Biochemist: The target is lactoylglutathione lyase from the Asgard group: MHHIGIAVKDIKKSIKHHEKVLGYKLSSEIVFDSIQKCNVAMLHHPDDNKVGIELVEPVGEDAPVVNHLKKNIHLYQLAYEVENIEEVLSKARQNGSIIISKPEPSVLFNQKKIAFIFTPDRYIIEFVEK

The starting antibody Fv, numbered sequentially along its heavy (HC) and light (LC) chains, is: VH: QVQLQESGPGLVKPSETLSLTCTVSGFSIEFQFMHWVRQAPGKGLEWLGVISYSGNTHYNTPFTSRLTISVDTSKNQFSLKLSSVTAADTAVYYCARLDESSTVHWGQGTLVTVSS VL: EIVLTQSPDFQSVTPKEKVTITCRASQSVNRALHWYQQKPDQSPKLLIKHASTLESGIPSRFSGSGSGTDFTLTINSLEAEDAATYYCQQSFSDPRTFGQGTKLEIK

This is the structural model for those sequences.
Amino acid sequence: MHHIGIAVKDIKKSIKHHEKVLGYKLSSEIVFDSIQKCNVAMLHHPDDNKVGIELVEPVGEDAPVVNHLKKNIHLYQLAYEVENIEEVLSKARQNGSIIISKPEPSVLFNQKKIAFIFTPDRYIIEFVEK
Amino acid sequence: QVQLQESGPGLVKPSETLSLTCTVSGFSIEFQFMHWVRQAPGKGLEWLGVISYSGNTHYNTPFTSRLTISVDTSKNQFSLKLSSVTAADTAVYYCARLDESSTVHWGQGTLVTVSS
Amino acid sequence: EIVLTQSPDFQSVTPKEKVTITCRASQSVNRALHWYQQKPDQSPKLLIKHASTLESGIPSRFSGSGSGTDFTLTINSLEAEDAATYYCQQSFSDPRTFGQGTKLEIK
């Protein structure tokens, strides 16, 4: 598992809360993700930094995550590292997942390819290619 | 107007501590990652390390025992201390914001000479 | 540590010529490779970010290409003001590293 995505209303306040209360540290810039239309940032805990938290703040009313926030659904996504993103997307499509986005370079993950699927169980998975 | 300005002594004696401050204007360093890079005369660029606004650091491996980077967000400043300097530490020292997803800014650099 | 090797180290060039500078990474940096220009007594100036994206205010005669381990900076019609040292730099992993530099001079 690479990270857990959390939808938030105010990314700066959320960063400070996670730092103060849970001992997380900001591990990335706050960057705009044009695919999701959100500000995003990564946090890691210094005692266990294998799985990060990605905070996702909508920019504008047309960001996909706005509907999640209106319904108080804040655990937004799970993300996994994969060796070959095209192969995983093909397998996901063949097994009933909906491809939400084609592979695109990630501003947050050093230009690694990312893509999103919607599973048959109706939640979002992100893939991050190694 | 974005400006990063390095300041500190231009001459440091061998075995002493090199100390520099970067004063930032035109943007807040809050939620930012700020970098130090140096360049020996006639040589290439060498990354020294990075600090987050909350004080989390990562140093280039050769410097881990000698380098301290610190930050004071209330003054919009961050600083560098390099202990036990030798002539090999003579360089132009740059502070920088290196956020290629947004903006990249370099200070003008300050020459620090290590000499008796 | 990711080593970046530039070629050539030095080139003397006539105005209006096409100039190509290469950068080879010791391991993949995906597209997290950037190009800088540095003139004497000046700070490095970002030209190209993420392999091929031209930084705002940089003339269109500059272009970049590549991904993975092999990258190219191209100056399509050299002007006198382009005499400088050029560096590639990777941000894929810490420590950030730079190539050794390529010095361009005008004949």

Structural biologist: All structures and binding outcomes here are computed predictions rather than measurements.

Biochemist: What does HC N56D do?

Structural biologist: Its predicted effect is neutral. HC Asn56 only grazes target Lys25 and Leu26. Aspartate forms a salt bridge with Lys25, but HC Ser54 loses its hydrogen bond to target Glu19, perhaps offsetting the gain. The starting design remains the template, our best so far.

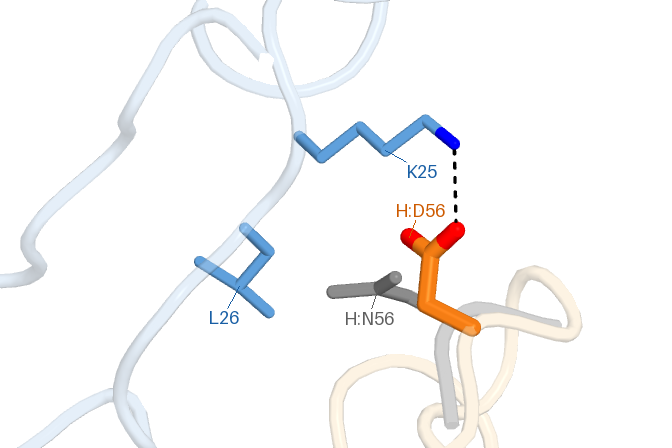
HC N56D beside target Lys25 and Leu26, with the old side chain gray, the new one orange and target residues blue. Only one of the repeated predictions is pictured each time, with dashes for its possible hydrogen bonds; the discussion ignores those that don't recur across predictions.

Biochemist: And HC S102T?

Structural biologist: The prediction is essentially unchanged, so the template stays. HC Ser102 has no steady target contact, and threonine merely brushes target Ile30. The HC Ser54 hydrogen bond again disappears.

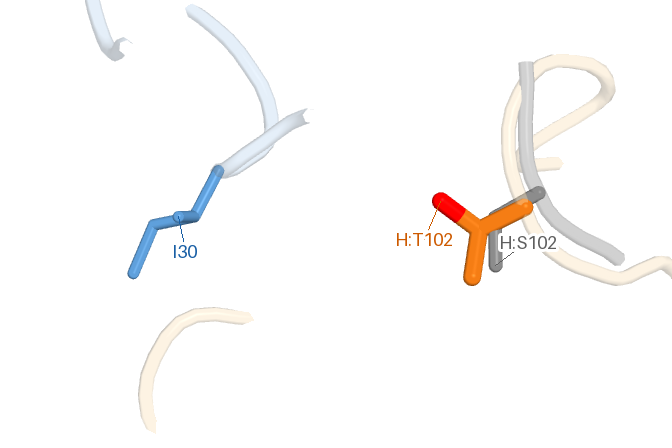
HC S102T near target Ile30.

Biochemist: What about HC S54R?

Structural biologist: The predicted effect is strongly negative. HC Ser54 hydrogen-bonds to target Glu19, and arginine may be too bulky there despite its complementary charge. That is an inference, since the mutant cannot be placed reliably.

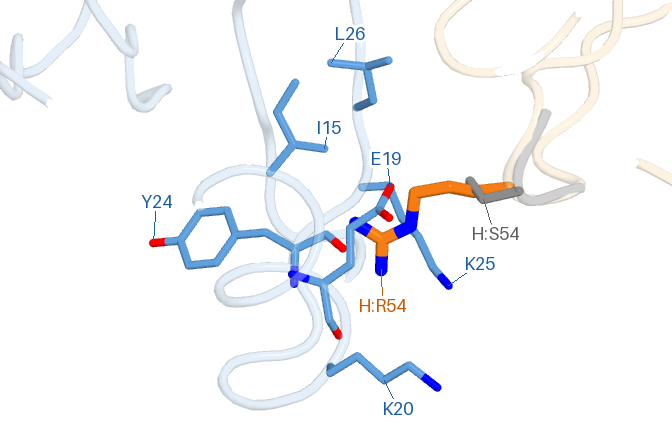
HC S54R overlaid on the template's pose, near target Glu19, Lys20 and Tyr24.

Biochemist: How does HC F31P fare?

Structural biologist: It has a large negative predicted effect. HC Phe31 rests against target Lys12, Ile15, Lys16 and Ile30. No dependable pose emerges with proline, which probably sacrifices that packing and may distort the loop.

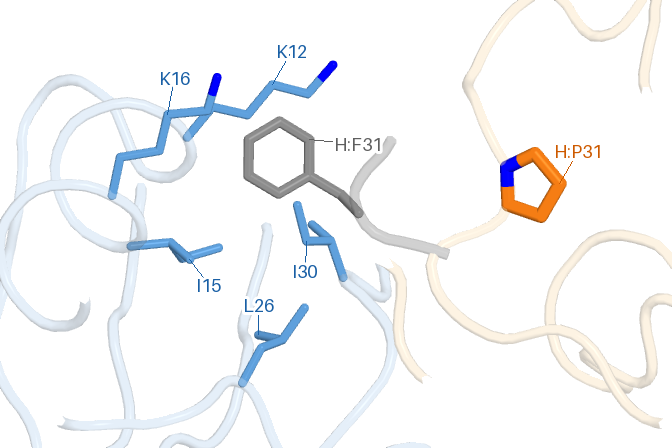
HC F31P overlaid on the template's pose, among target Lys12, Ile15, Lys16 and Ile30.

Biochemist: Suppose we combine HC Y53V + LC F92Y?

Structural biologist: The pair is strongly negative in the prediction. HC Tyr53 hydrogen-bonds to target Glu19 and lies against Leu26, while LC Phe92 meets target Lys112 and makes a backbone hydrogen bond to Asn110. Valine would lack the tyrosine's reach and hydroxyl, but the mutant's pose is uncertain and neither mutation is isolated.

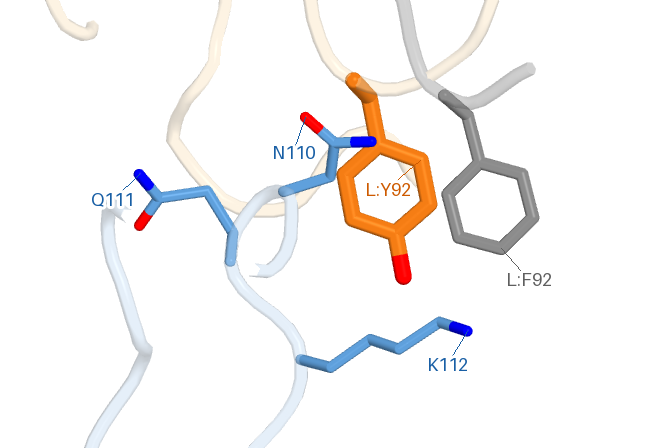
LC F92Y beside target Asn110, Gln111 and Lys112.

Biochemist: What happens with HC Q32K?

Structural biologist: The predicted effect is positive, and this mutant becomes the template. HC Gln32 scarcely reaches target Glu29, whereas lysine packs against it, and HC Arg97 gains a salt bridge to the same glutamate. Positive charge around this acid seems to outweigh losing the HC Ser54 hydrogen bond.

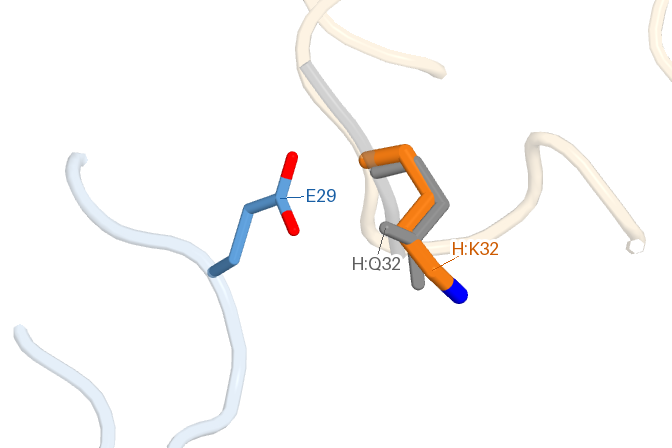
HC Q32K beside target Glu29.

Biochemist: And HC S54I + LC A32N?

Structural biologist: Their predicted effect is sharply negative. In the template, HC Ser54 grazes target Glu19 and LC Ala32 sits against target Asn110. Both replacements are larger, so crowding is possible, but there is no trustworthy pose to show it.

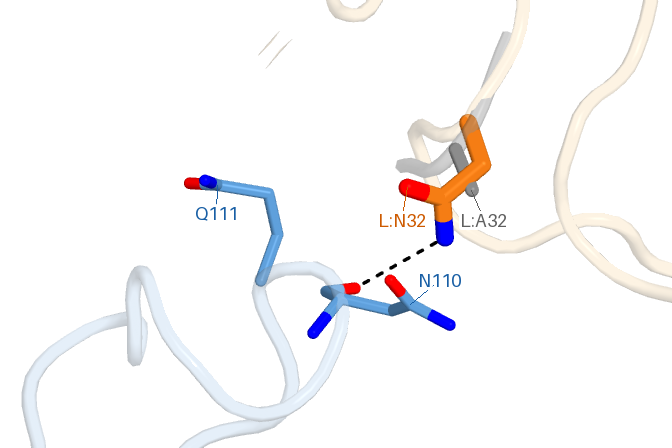
LC A32N beside target Asn110 and Gln111.

Biochemist: What about HC N56D + HC D99N + LC F92Y?

Structural biologist: Together they have a positive predicted effect, and all three enter the template. HC Asp99 holds a negative charge close to target Glu29; asparagine removes that charge and hydrogen-bonds to the glutamate. HC Asp56 stays against target Lys25 but loses the hydrogen bond that Asn56 makes in the preceding template. LC Tyr92 keeps the packing on target Lys112 without the backbone bond to Asn110. Relieved repulsion is a plausible explanation, though no single mutation can take the credit.

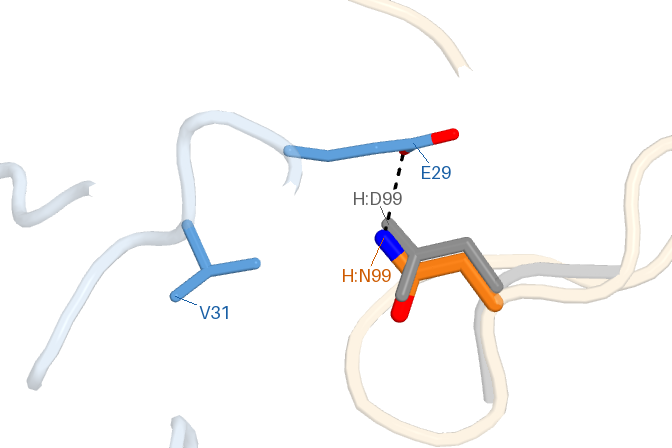
HC D99N beside target Glu29 and Val31.

Biochemist: What does HC S102T do on this template?

Structural biologist: It is neutral in the prediction and is not kept. Where serine has no steady contact, threonine skims target Glu29 and Val31. HC Asp56 gains a salt bridge to target Lys25 without evident benefit.

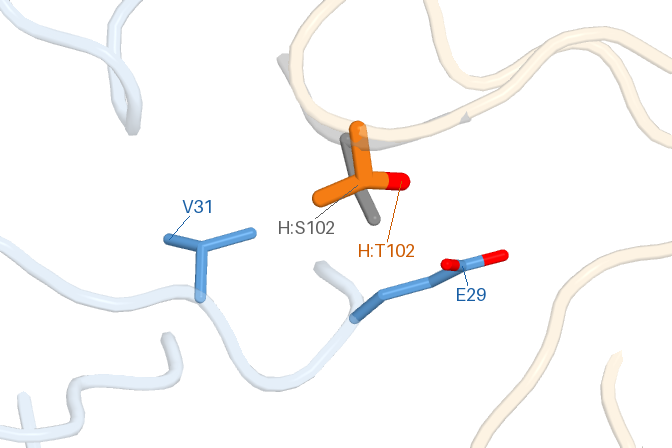
HC S102T near target Glu29 and Val31.

Biochemist: And HC S54I + LC A32N in this background?

Structural biologist: The predicted effect is negative. HC Ile54 packs against target Glu19, which serine only grazes, and LC Asn32 adds a hydrogen bond to the backbone of target Asn110. HC Asp56 gains its salt bridge, while HC Ser101 loses a hydrogen bond to the backbone of target Val107. These mixed changes do not clearly explain the decline.

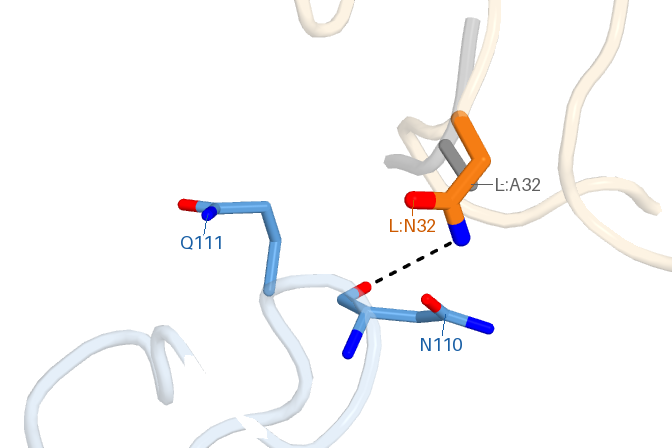
LC A32N with target Asn110 and Gln111.

Biochemist: How about HC F31L + HC D56K + LC Y92I?

Structural biologist: A strongly negative effect is predicted. HC Leu31 keeps target Lys12, Ile15 and Leu26 but loses phenylalanine's contacts with Lys16 and Ile30. HC Lys56 hardly reaches target Lys25, possibly through charge repulsion, and LC Ile92 packs against target Asn110 instead of Lys112. Any of these could contribute.

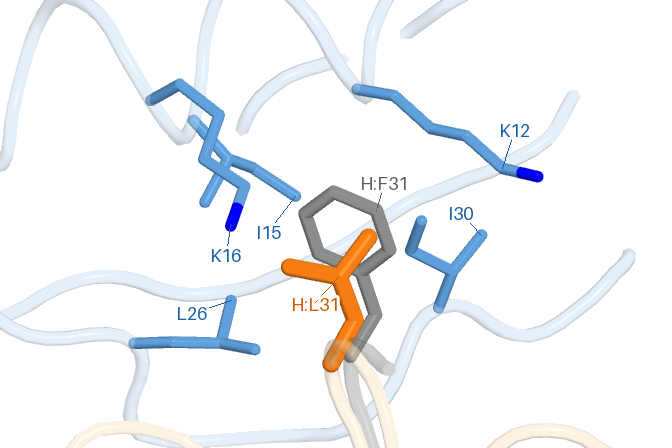
HC F31L among target Lys12, Ile15, Lys16, Leu26 and Ile30.

Biochemist: What comes of HC F31I + HC R97T + HC S101Q?

Structural biologist: This mutant's predicted effect is also strongly negative. It replaces the HC Phe31 ring, the HC Arg97 charge that pairs with target Glu29, and HC Ser101, which bonds to the backbone of target Val107. Without a reliable pose or separate mutants, the damage cannot be apportioned.

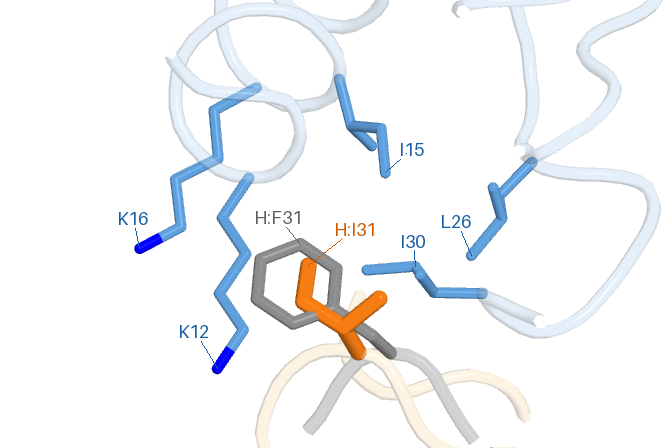
HC F31I among target Lys12, Ile15, Lys16, Leu26 and Ile30.

Biochemist: And LC N30L + LC A32N?

Structural biologist: The effect is predicted to be positive, so both join the template. LC Asn30 only brushes target Lys112 and Lys130, whereas leucine settles against Lys112, probably along its hydrocarbon stretch. LC Asn32 keeps alanine's contact with target Asn110, hydrogen-bonds to its backbone and reaches Gln111. HC Ser101 loses its bond to target Val107, so that bond appears dispensable.

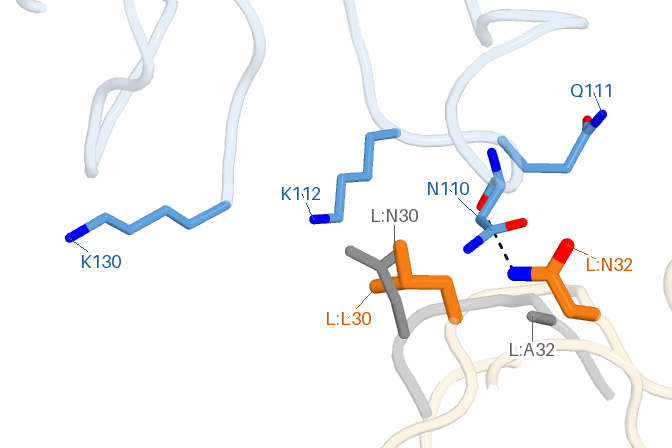
LC N30L + LC A32N beside target Asn110, Gln111, Lys112 and Lys130.

Biochemist: What about HC H58K + HC S102T + LC D94T?

Structural biologist: Their predicted effect is neutral, leaving the template unchanged. HC position 58 and LC position 94 make no steady target contact before or after, and HC Thr102 adds only a glancing touch on target Val31.

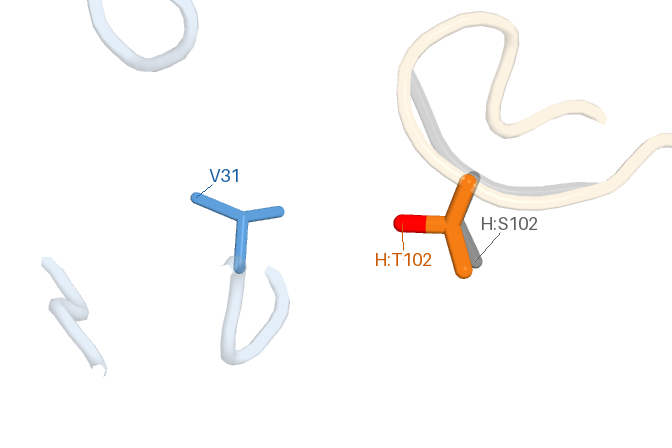
HC S102T near target Val31.

Biochemist: How does HC F31L + LC L30Y fare?

Structural biologist: It comes out negative in the prediction. LC Tyr30 keeps target Lys112 and adds Lys130, and LC Arg31 gains contact with target Gln111. However, HC Leu31 again gives up target Lys16 and Ile30. That loss may outweigh the gains, although the mutations are not separated.

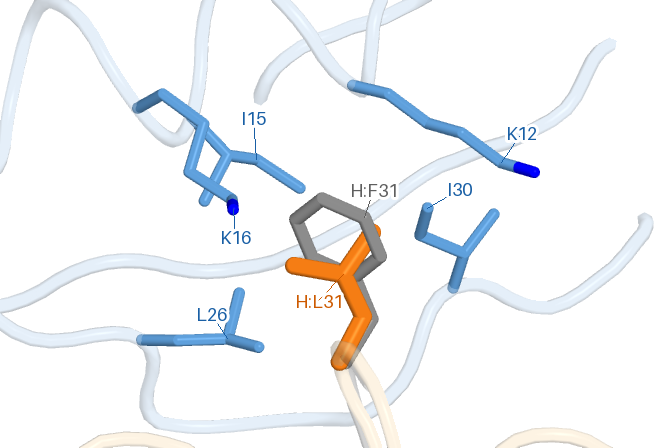
HC F31L with target Lys12, Ile15, Lys16, Leu26 and Ile30.

Biochemist: Which design is best overall?

Structural biologist: The one carrying HC Q32K + HC N56D + HC D99N + LC N30L + LC A32N + LC F92Y. Its predicted binding is far better than the starting design's, with moderate confidence in the modelled interface. Its sequence is: VH: QVQLQESGPGLVKPSETLSLTCTVSGFSIEFKFMHWVRQAPGKGLEWLGVISYSGDTHYNTPFTSRLTISVDTSKNQFSLKLSSVTAADTAVYYCARLNESSTVHWGQGTLVTVSS VL: EIVLTQSPDFQSVTPKEKVTITCRASQSVLRNLHWYQQKPDQSPKLLIKHASTLESGIPSRFSGSGSGTDFTLTINSLEAEDAATYYCQQSYSDPRTFGQGTKLEIK

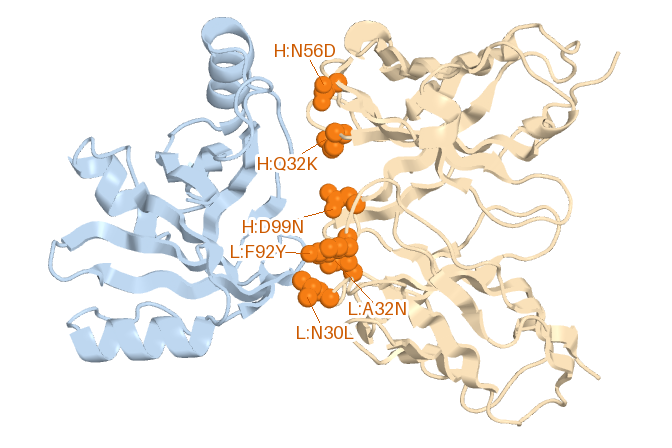
The final complex, with the target pale blue, the binder pale orange and side chains differing from the start as orange spheres.

Biochemist: So what does this target want from a binder?

Structural biologist: The predictions favor phenylalanine at HC 31, spanning target Lys12, Ile15, Lys16, Leu26 and Ile30; every mutant replacing it fares worse. Nearby, HC Glu30 pairs with target Lys16, HC Phe33 covers target Leu26 through Glu29, and HC Tyr53 hydrogen-bonds to target Glu19, though none of these three is tested alone.

Around target Glu29, they favor positive or neutral polar partners: HC Lys32, Arg97 and Asn99. Along target Asn110 to Lys112, the preferred combination is hydrophobic LC Leu30, hydrogen-bonding LC Asn32 and aromatic LC Tyr92, with LC His50 against target Gln111.

They argue against bulky residues at HC 54 and, more tentatively, against an acid at HC 99 or lysine at HC 56. The mutations tried at the fringe, at HC 58, HC 102 and LC 94, offer no predicted gain.